Fitting a minibinder to a Babesia tRNA deaminase

A surface that mixes hydrophobic and charged side chains poses a double problem: a binder must cover the greasy groups while leaving the polar ones either in water or paired with a partner. The site on tRNA(adenine(34)) deaminase from Babesia was of this kind, with both sorts of residue spread over helices and loops.

The target sequence was: MLNEADIDNFMTAALDEARDALERGEVAVGCVIVDKEKKTIVARAGNSTNQKHNSTWHCEFGAIDTLFSLVPDGKIGANDQANIQAFTSRYALFVTCEPCIMCATALHIVGLTDIYYGCDNEKFGGCGSVLSLHEGYGDFPPLNCHKGIRAEEAIQLLQTFYASGNPKGRYLLLEYNPCPAPESKRHRKLT

The starting minibinder, 85 residues long with four helices, was: GKYRPIDLLGKKGGSKKDILNAFLNYFKRGAELFSELDDLYDEYEEFAESVDLEDDEFTDEEKEELQDLINKYIEKLEELGYYPV

Computed backbone of the complex, before any changes:
Amino acid sequence: MLNEADIDNFMTAALDEARDALERGEVAVGCVIVDKEKKTIVARAGNSTNQKHNSTWHCEFGAIDTLFSLVPDGKIGANDQANIQAFTSRYALFVTCEPCIMCATALHIVGLTDIYYGCDNEKFGGCGSVLSLHEGYGDFPPLNCHKGIRAEEAIQLLQTFYASGNPKGRYLLLEYNPCPAPESKRHRKLT
Amino acid sequence: GKYRPIDLLGKKGGSKKDILNAFLNYFKRGAELFSELDDLYDEYEEFAESVDLEDDEFTDEEKEELQDLINKYIEKLEELGYYPV
């Protein structure tokens, strides 16, 4: 079980990845994946969407990719949720910003369910701010989210990013805003 | 090699329907915030409706189209001054 000092130390490492991303001209978000038994960092990543020229390279995906690279191909078995979950149940994710809707879905799919995050993701957050995918998604287990860890530091790093090249720092400072979305066609689910 | 995020989602137990629904919610949220994203949201809906859900896995063509739509969507958000993470 991770104690308060462990949680603080691992969030420090995630914040360091966010600072590294900021120095690279990326959005200042970072994460680490931790072996809960050994209390060691096994993967770390910062946001890489600009460097990879691929808008889906949020830091969570980079860290997950690194985590799965630690296991020989075929050992876990592709598309076998039970084997994937047995592998990932040992690990926790520490991320400076609430996983977005896309990343929260990915965390469910890969079974990385112990999540520690810093600041809220007001505009796109999938773990409480916009959607509550952490409470359940399809047949996957829920995410166990621990929010608000060093959130003020995470906010300051994002503010620094937006101040350096984006006058819309308002995104980073906003509380949840009610969505003025039209209700008709946009709620259809695929069948 | 390392997985692209789209490859990771499809290879690690995600169903096509679950993945398409997750991105539908993501595109919908952007269109709720910015009318400039309405056309891309509509394009995504058309793409998602065209996917054959009877197949177990996305084809390479489906993966490339999905990736292209996500890239266009996020690039549009960034033009509007929002960098989702």

All structures and outcomes described here were computed rather than measured. Each variant was made from the best design so far, called the reference, and compared with it.

The first variant carried Y26->T, in helix 2, which was predicted to render the binder less potent than the reference. The tyrosine had lain against target C100 and F124, whereas threonine only grazed target I101 and T105. The binder shifted: its Y83 gained target L172 but lost a backbone hydrogen bond to target Y162, and its N25 left target L131. A short, branched side chain probably could not fill the space of the aromatic ring.

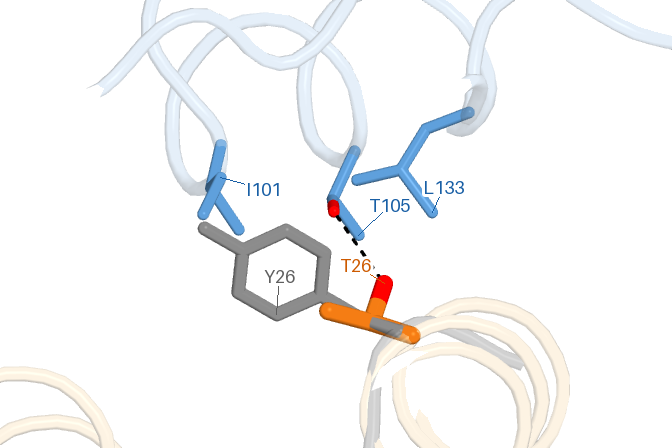
Y26->T near target I101, T105 and L133, with the old binder laid onto the new pose, the old side chain gray, the new one orange and target residues blue. These views use one predicted model apiece and draw its polar contacts as dashes; the text goes by what most predictions agree on, which may be fewer bonds.

Were the binder to take on L8->V, N71->Y, Y83->N and V85->R, the predicted result would be a large loss of binding. No reliable bound arrangement emerged, so only the old contacts could be examined. Binder L8 had touched target I64, and N71 had hydrogen-bonded to the backbone of target S55. In the binder's tail, Y83 had met target V27, F161 and Y162, and V85 had met target V27, V29 and C97. Polar replacements plausibly suited those hydrophobic neighbors poorly, but no single mutation could be blamed.

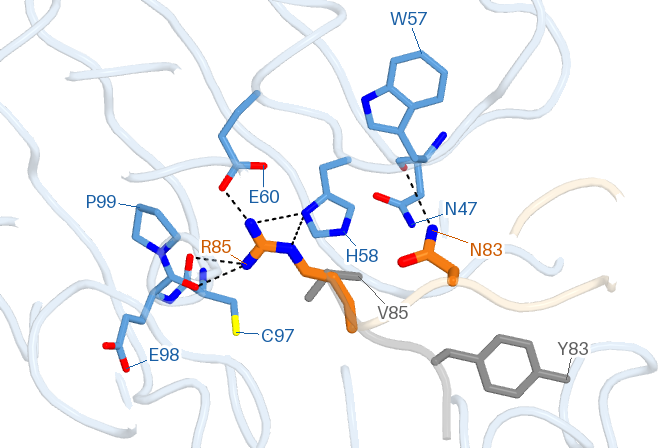
V85->R and Y83->N, with target residues including W57, H58, E60 and C97.

With F23->R, E32->K, D42->S and V85->L, the modelled binder held the target far less firmly, and its placement became uncertain. The set put a charge where binder F23 had rested on target M102 and removed the carboxylate that paired binder D42 with target R186. It also reversed a charge beside target A181 and enlarged the terminal side chain. Any of these might have contributed.

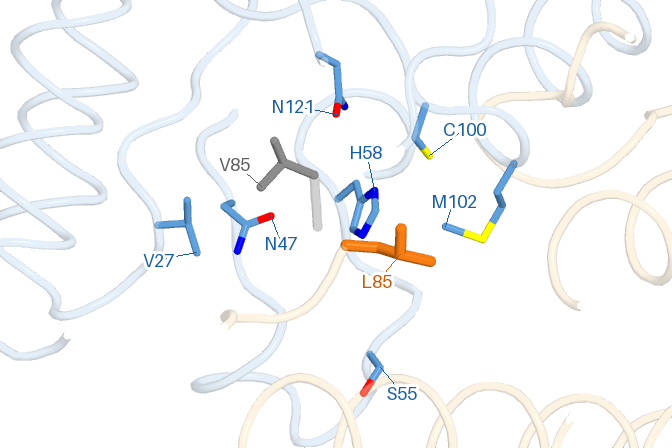
V85->L near target V27, H58 and N121, with the variant laid onto the earlier design's pose.

In helix 2, L20->M reduced predicted binding. Leucine had leaned on target L190, while methionine found no lasting partner. Its more flexible chain may have settled less readily on that leucine. A new salt bridge from binder D42 to target R188 and a contact from binder Y82 to target L174 did not make up the difference.

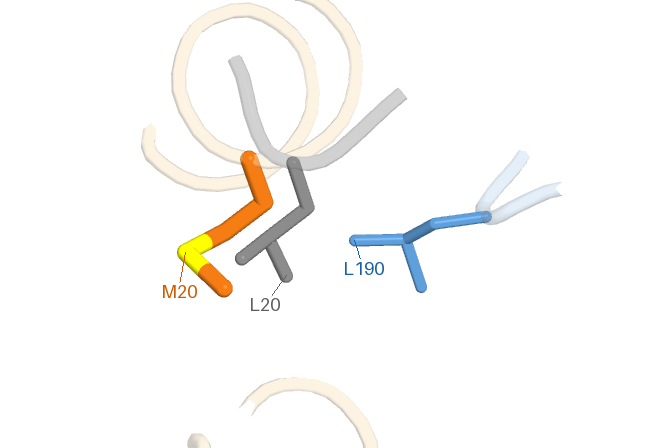
L20->M beside target L190.

Farther along that helix, E32->V was expected to make the binder less potent than the reference. Glutamate had touched target A181, which the shorter valine did not steadily reach. Binder I74 picked up target T56, but Q67 lost its hydrogen bond to target N54 and Y83 its packing against target Y162. Added hydrophobicity apparently offered little without a surface to cover.

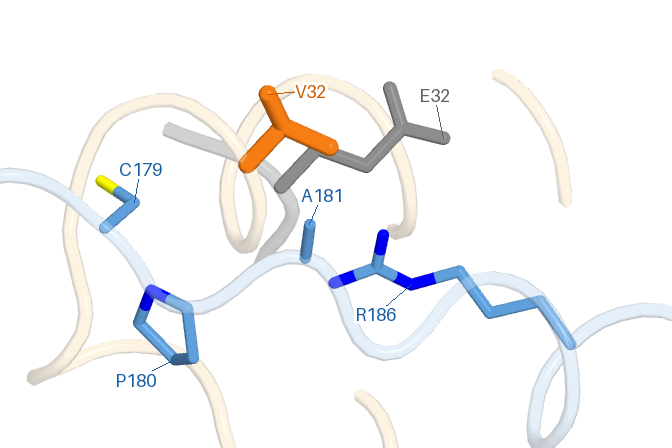
E32->V with target C179, P180, A181 and R186.

Were the binder to adopt K12->V, L33->Q, E45->D and Y83->I, the computed result would be a loss of binding. Binder residue 12 kept target F68 but lost V110, and residue 33 went from resting on target K123 and F124 to skimming K123 and V130. Residue 45 gave up a marginal contact with target R186, while residue 83 retained only its packing on target Y162. The binder moved, its Y3 gaining target W57 and D65 as its D18 and R29 lost hydrogen bonds. Thinner hydrophobic coverage was a likely cause, although the mutations were not separated.

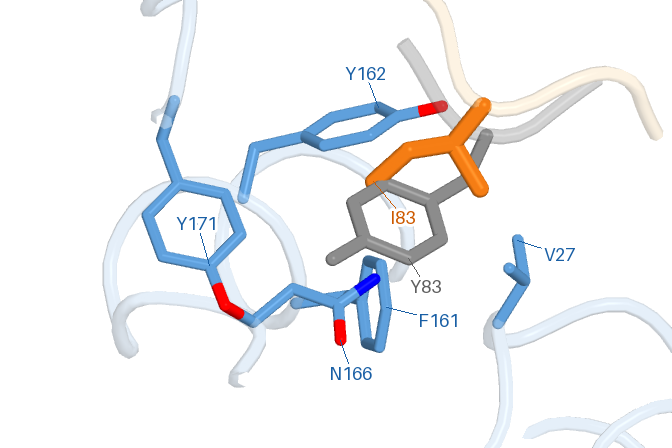
Y83->I with target V27, F161, Y162, N166 and Y171.

With I74->F, in helix 4, the binder was predicted to hold the target more firmly. Isoleucine had reached only target S55, but phenylalanine covered S55, T56 and M102. Aromatic rings sit well against methionine, and this one joined binder F23 on the same target side chain, which probably explained the gain. Elsewhere, binder Y82 gained target L173 and binder P84 left target F124. This variant replaced the starting design as the reference.

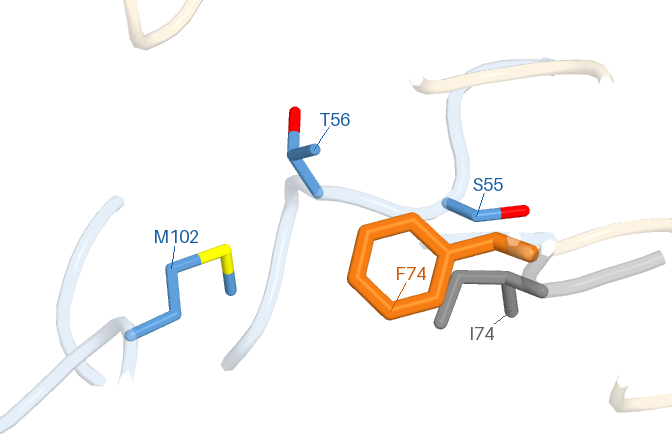
I74->F with target S55, T56 and M102.

In this new reference, K12->R did not appreciably alter predicted binding. From helix 1, arginine lay against target F68 just as lysine had, presumably because both offer a long hydrocarbon stem beneath a positive tip. Binder Y82 lost target L173 at no evident cost. The reference was unchanged.

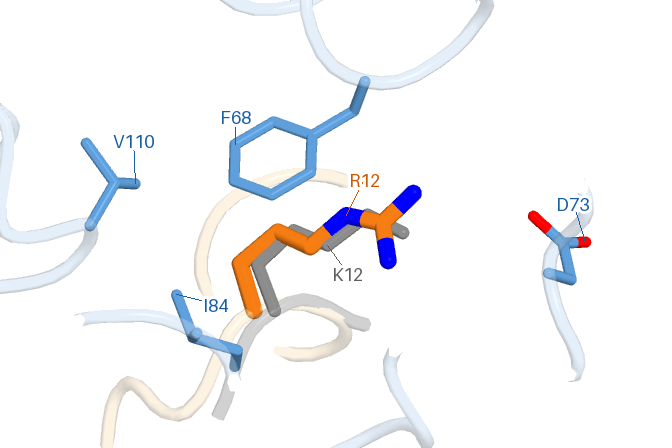
K12->R with target F68, D73, I84 and V110.

P5->W, also in helix 1, was predicted to leave the binder about as potent as the reference. Proline had fitted against target T56, W57 and F61, whereas tryptophan engaged only F61. The broad ring may have compensated for the lost neighbors, but its bulk brought no advantage and it was not kept.

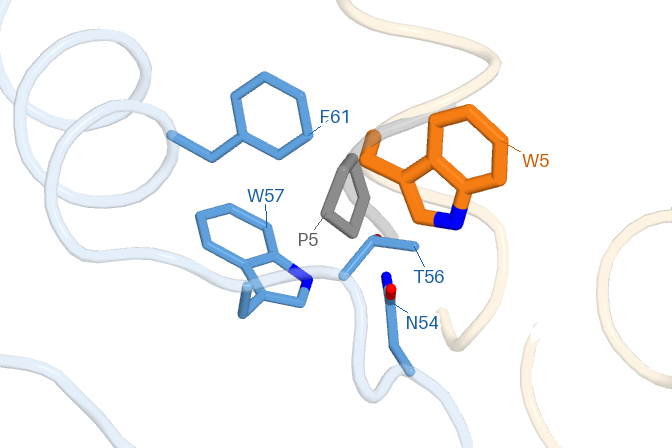
P5->W with target N54, T56, W57 and F61.

Were the binder to take on V85->Y, the expected result would be little change in binding. Tyrosine preserved the contacts with target V27 and V29 and the backbone hydrogen bond to target H58, and extended to target C97, N121 and L158. Binder Y82 again lost target L173. The contacts did not explain why the wider reach brought no benefit, and valine stayed.

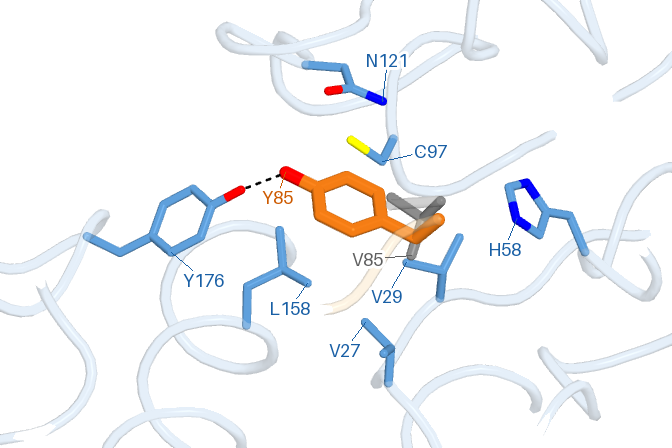
V85->Y with target V27, V29, H58, C97, N121 and L158.

With R29->K, F34->D, F74->A and P84->I, the binder was computed to hold the target much less firmly and could not be placed with confidence. Binder R29 had stretched across target I101, F124 and V130 while hydrogen-bonding to the backbone of target K123, a double role that lysine might not reproduce. Alanine also removed the ring at position 74. Binder F34 and P84 had made little or no contact, but replacing them could have altered the loops, so the cause remained unresolved.

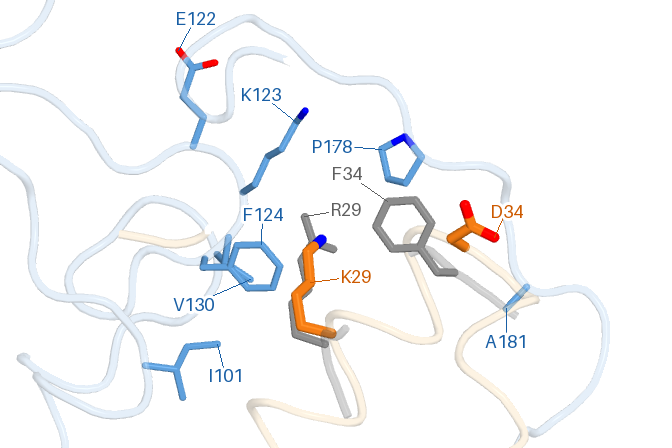
R29->K and F34->D with target I101, E122, K123, F124 and V130.

Together, K12->R, D18->E, A22->M and S35->D boosted predicted binding. In helix 2, methionine kept alanine's contact with target T105 and also reached target M102. Binder residue 18 retained target F140 but lost I109, residue 12 stayed on target F68, and residue 35 had no steady partner before or after. Since K12->R alone had been neutral, fuller coverage of target M102 was an attractive explanation, although A22->M was never tested by itself. All four mutations entered the reference.

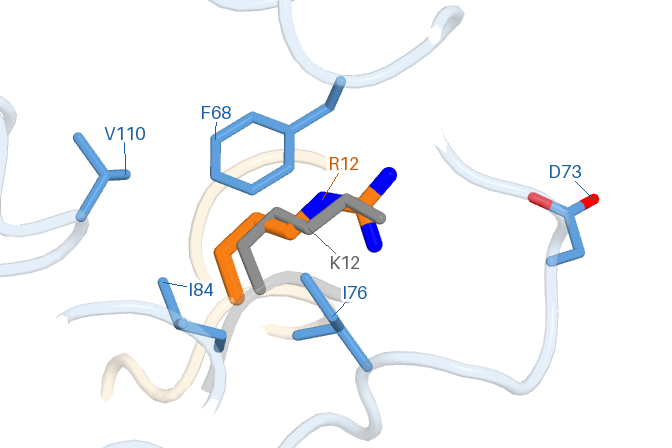
K12->R with target F68, D73, I76, I84 and V110.

G14->A, in the loop after helix 1, was predicted to render the binder less potent than that reference. The added methyl group settled on target I109, which glycine had only brushed, while binder G13 lost its backbone hydrogen bond to target Q81. Glycine permits backbone angles that alanine disfavors, so loop strain was possible, but the contacts did not establish the cause. Glycine was retained.

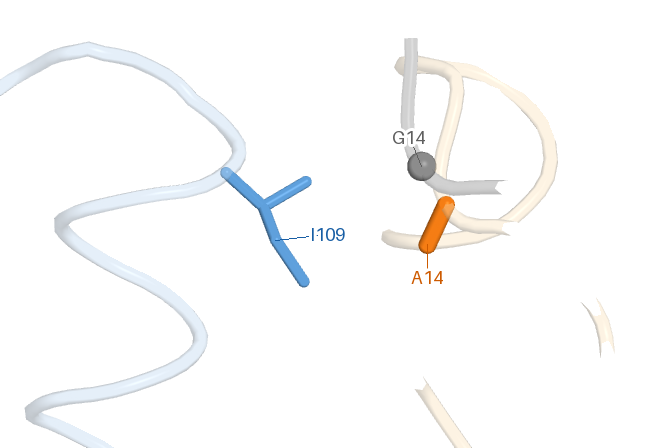
G14->A beside target I109.

Were the binder to acquire L8->M, M22->Q, F34->I and Y82->R, the modelled result would be a severe loss of binding. No dependable complex was obtained. Binder L8 had touched target I64 and D65, M22 had covered target M102 and T105, and Y82 had rested on target K123 and F124; F34 had lacked a stable contact. An amide against methionine and a positive charge beside lysine were plausible liabilities, though neither was isolated.

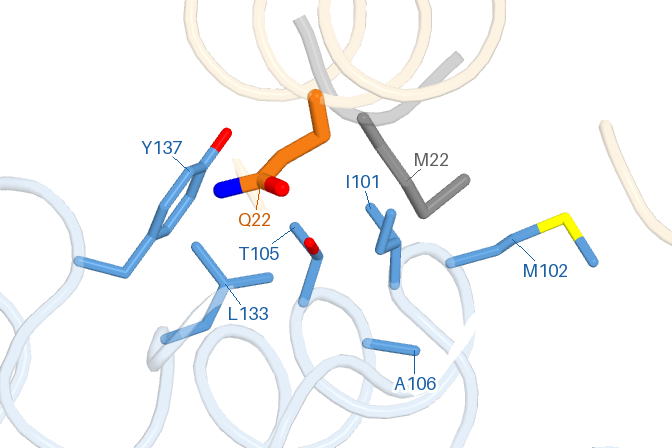
M22->Q near target I101, M102, T105 and A106, with the variant laid onto the earlier design's pose.

With P5->E, G13->A, Y26->T and F74->A, the binder held the target far less firmly in the prediction. It shifted, and some new contacts formed: E5 hydrogen-bonded to target N54 and T56, and A13 met target I84, I109 and V110 in place of the bond to target Q81. However, binder L9 lost target I109, and residue 74 kept only target S55. Residue 26, which had covered target C100, I101, M102 and F124, now scarcely reached M102. Removal of the two rings probably outweighed the additions, in keeping with the earlier single mutations at those positions.

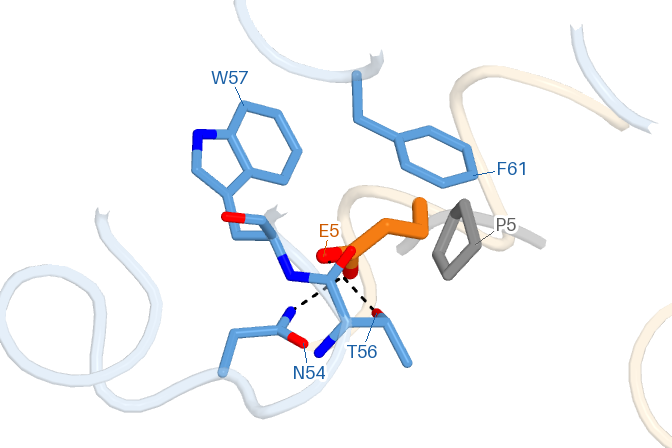
P5->E with target N54, T56, W57 and F61.

Near the binder's amino terminus, K2->N improved predicted binding and was kept. Lysine had made no consistent contact, and asparagine only brushed target W57, too little to explain the gain. Binder G13 lost its hydrogen bond to target Q81 here too, which suggested that this bond alone had not accounted for the effect of G14->A.

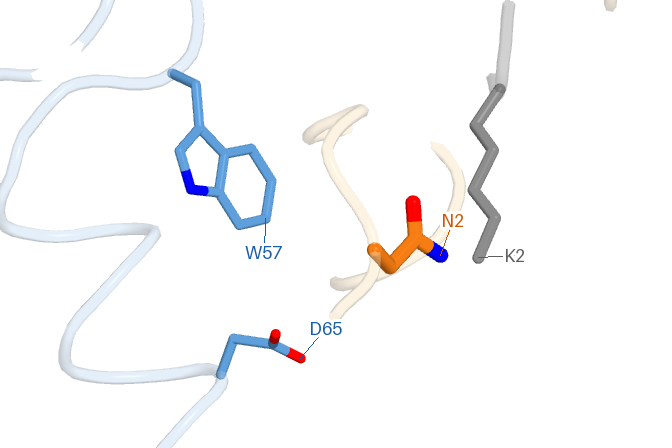
K2->N near target W57 and D65, with the old binder laid onto the new pose.

That last variant was the best overall and was predicted to bind far better than the starting design. It carried K2->N, K12->R, D18->E, A22->M, S35->D and I74->F, and its interface was modelled with confidence.

Its sequence was: GNYRPIDLLGKRGGSKKEILNMFLNYFKRGAELFDELDDLYDEYEEFAESVDLEDDEFTDEEKEELQDLINKYFEKLEELGYYPV

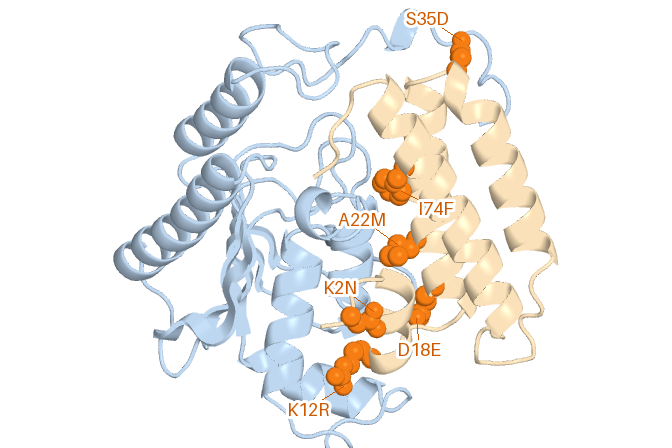
The whole final complex, with the target pale blue, the binder pale orange and side chains that differ from the start as orange spheres.

Taken together, the predictions favored generous hydrophobic coverage of the target around I101, M102 and F124. The clearest preferences were for aromatic rings at binder positions 26 and 74. Binder M22, F23, L33, L77 and Y82 completed that coverage, and R29 combined a long stem with a hydrogen bond, although support for these came only from contacts or combined mutations. On either side, nonpolar L8 and L9 met the target surface around F61, while the tail residues Y83 and V85 met the patch formed by target V27, V29, F161 and Y162. Acidic D35, D38 and E78 paired with target K185, R188 and K168 in the final model, but their separate worth was untested.

The predictions tolerated lysine or arginine at binder position 12, proline or tryptophan at 5, and valine or tyrosine at 85. They preferred asparagine at 2, glycine at 14, leucine at 20 and glutamate at 32 to the alternatives tried. They disfavored shrinking the central rings, as well as combinations that placed polar or charged groups on the hydrophobic patches. Extra bulk was favored only in variants where it reached target M102.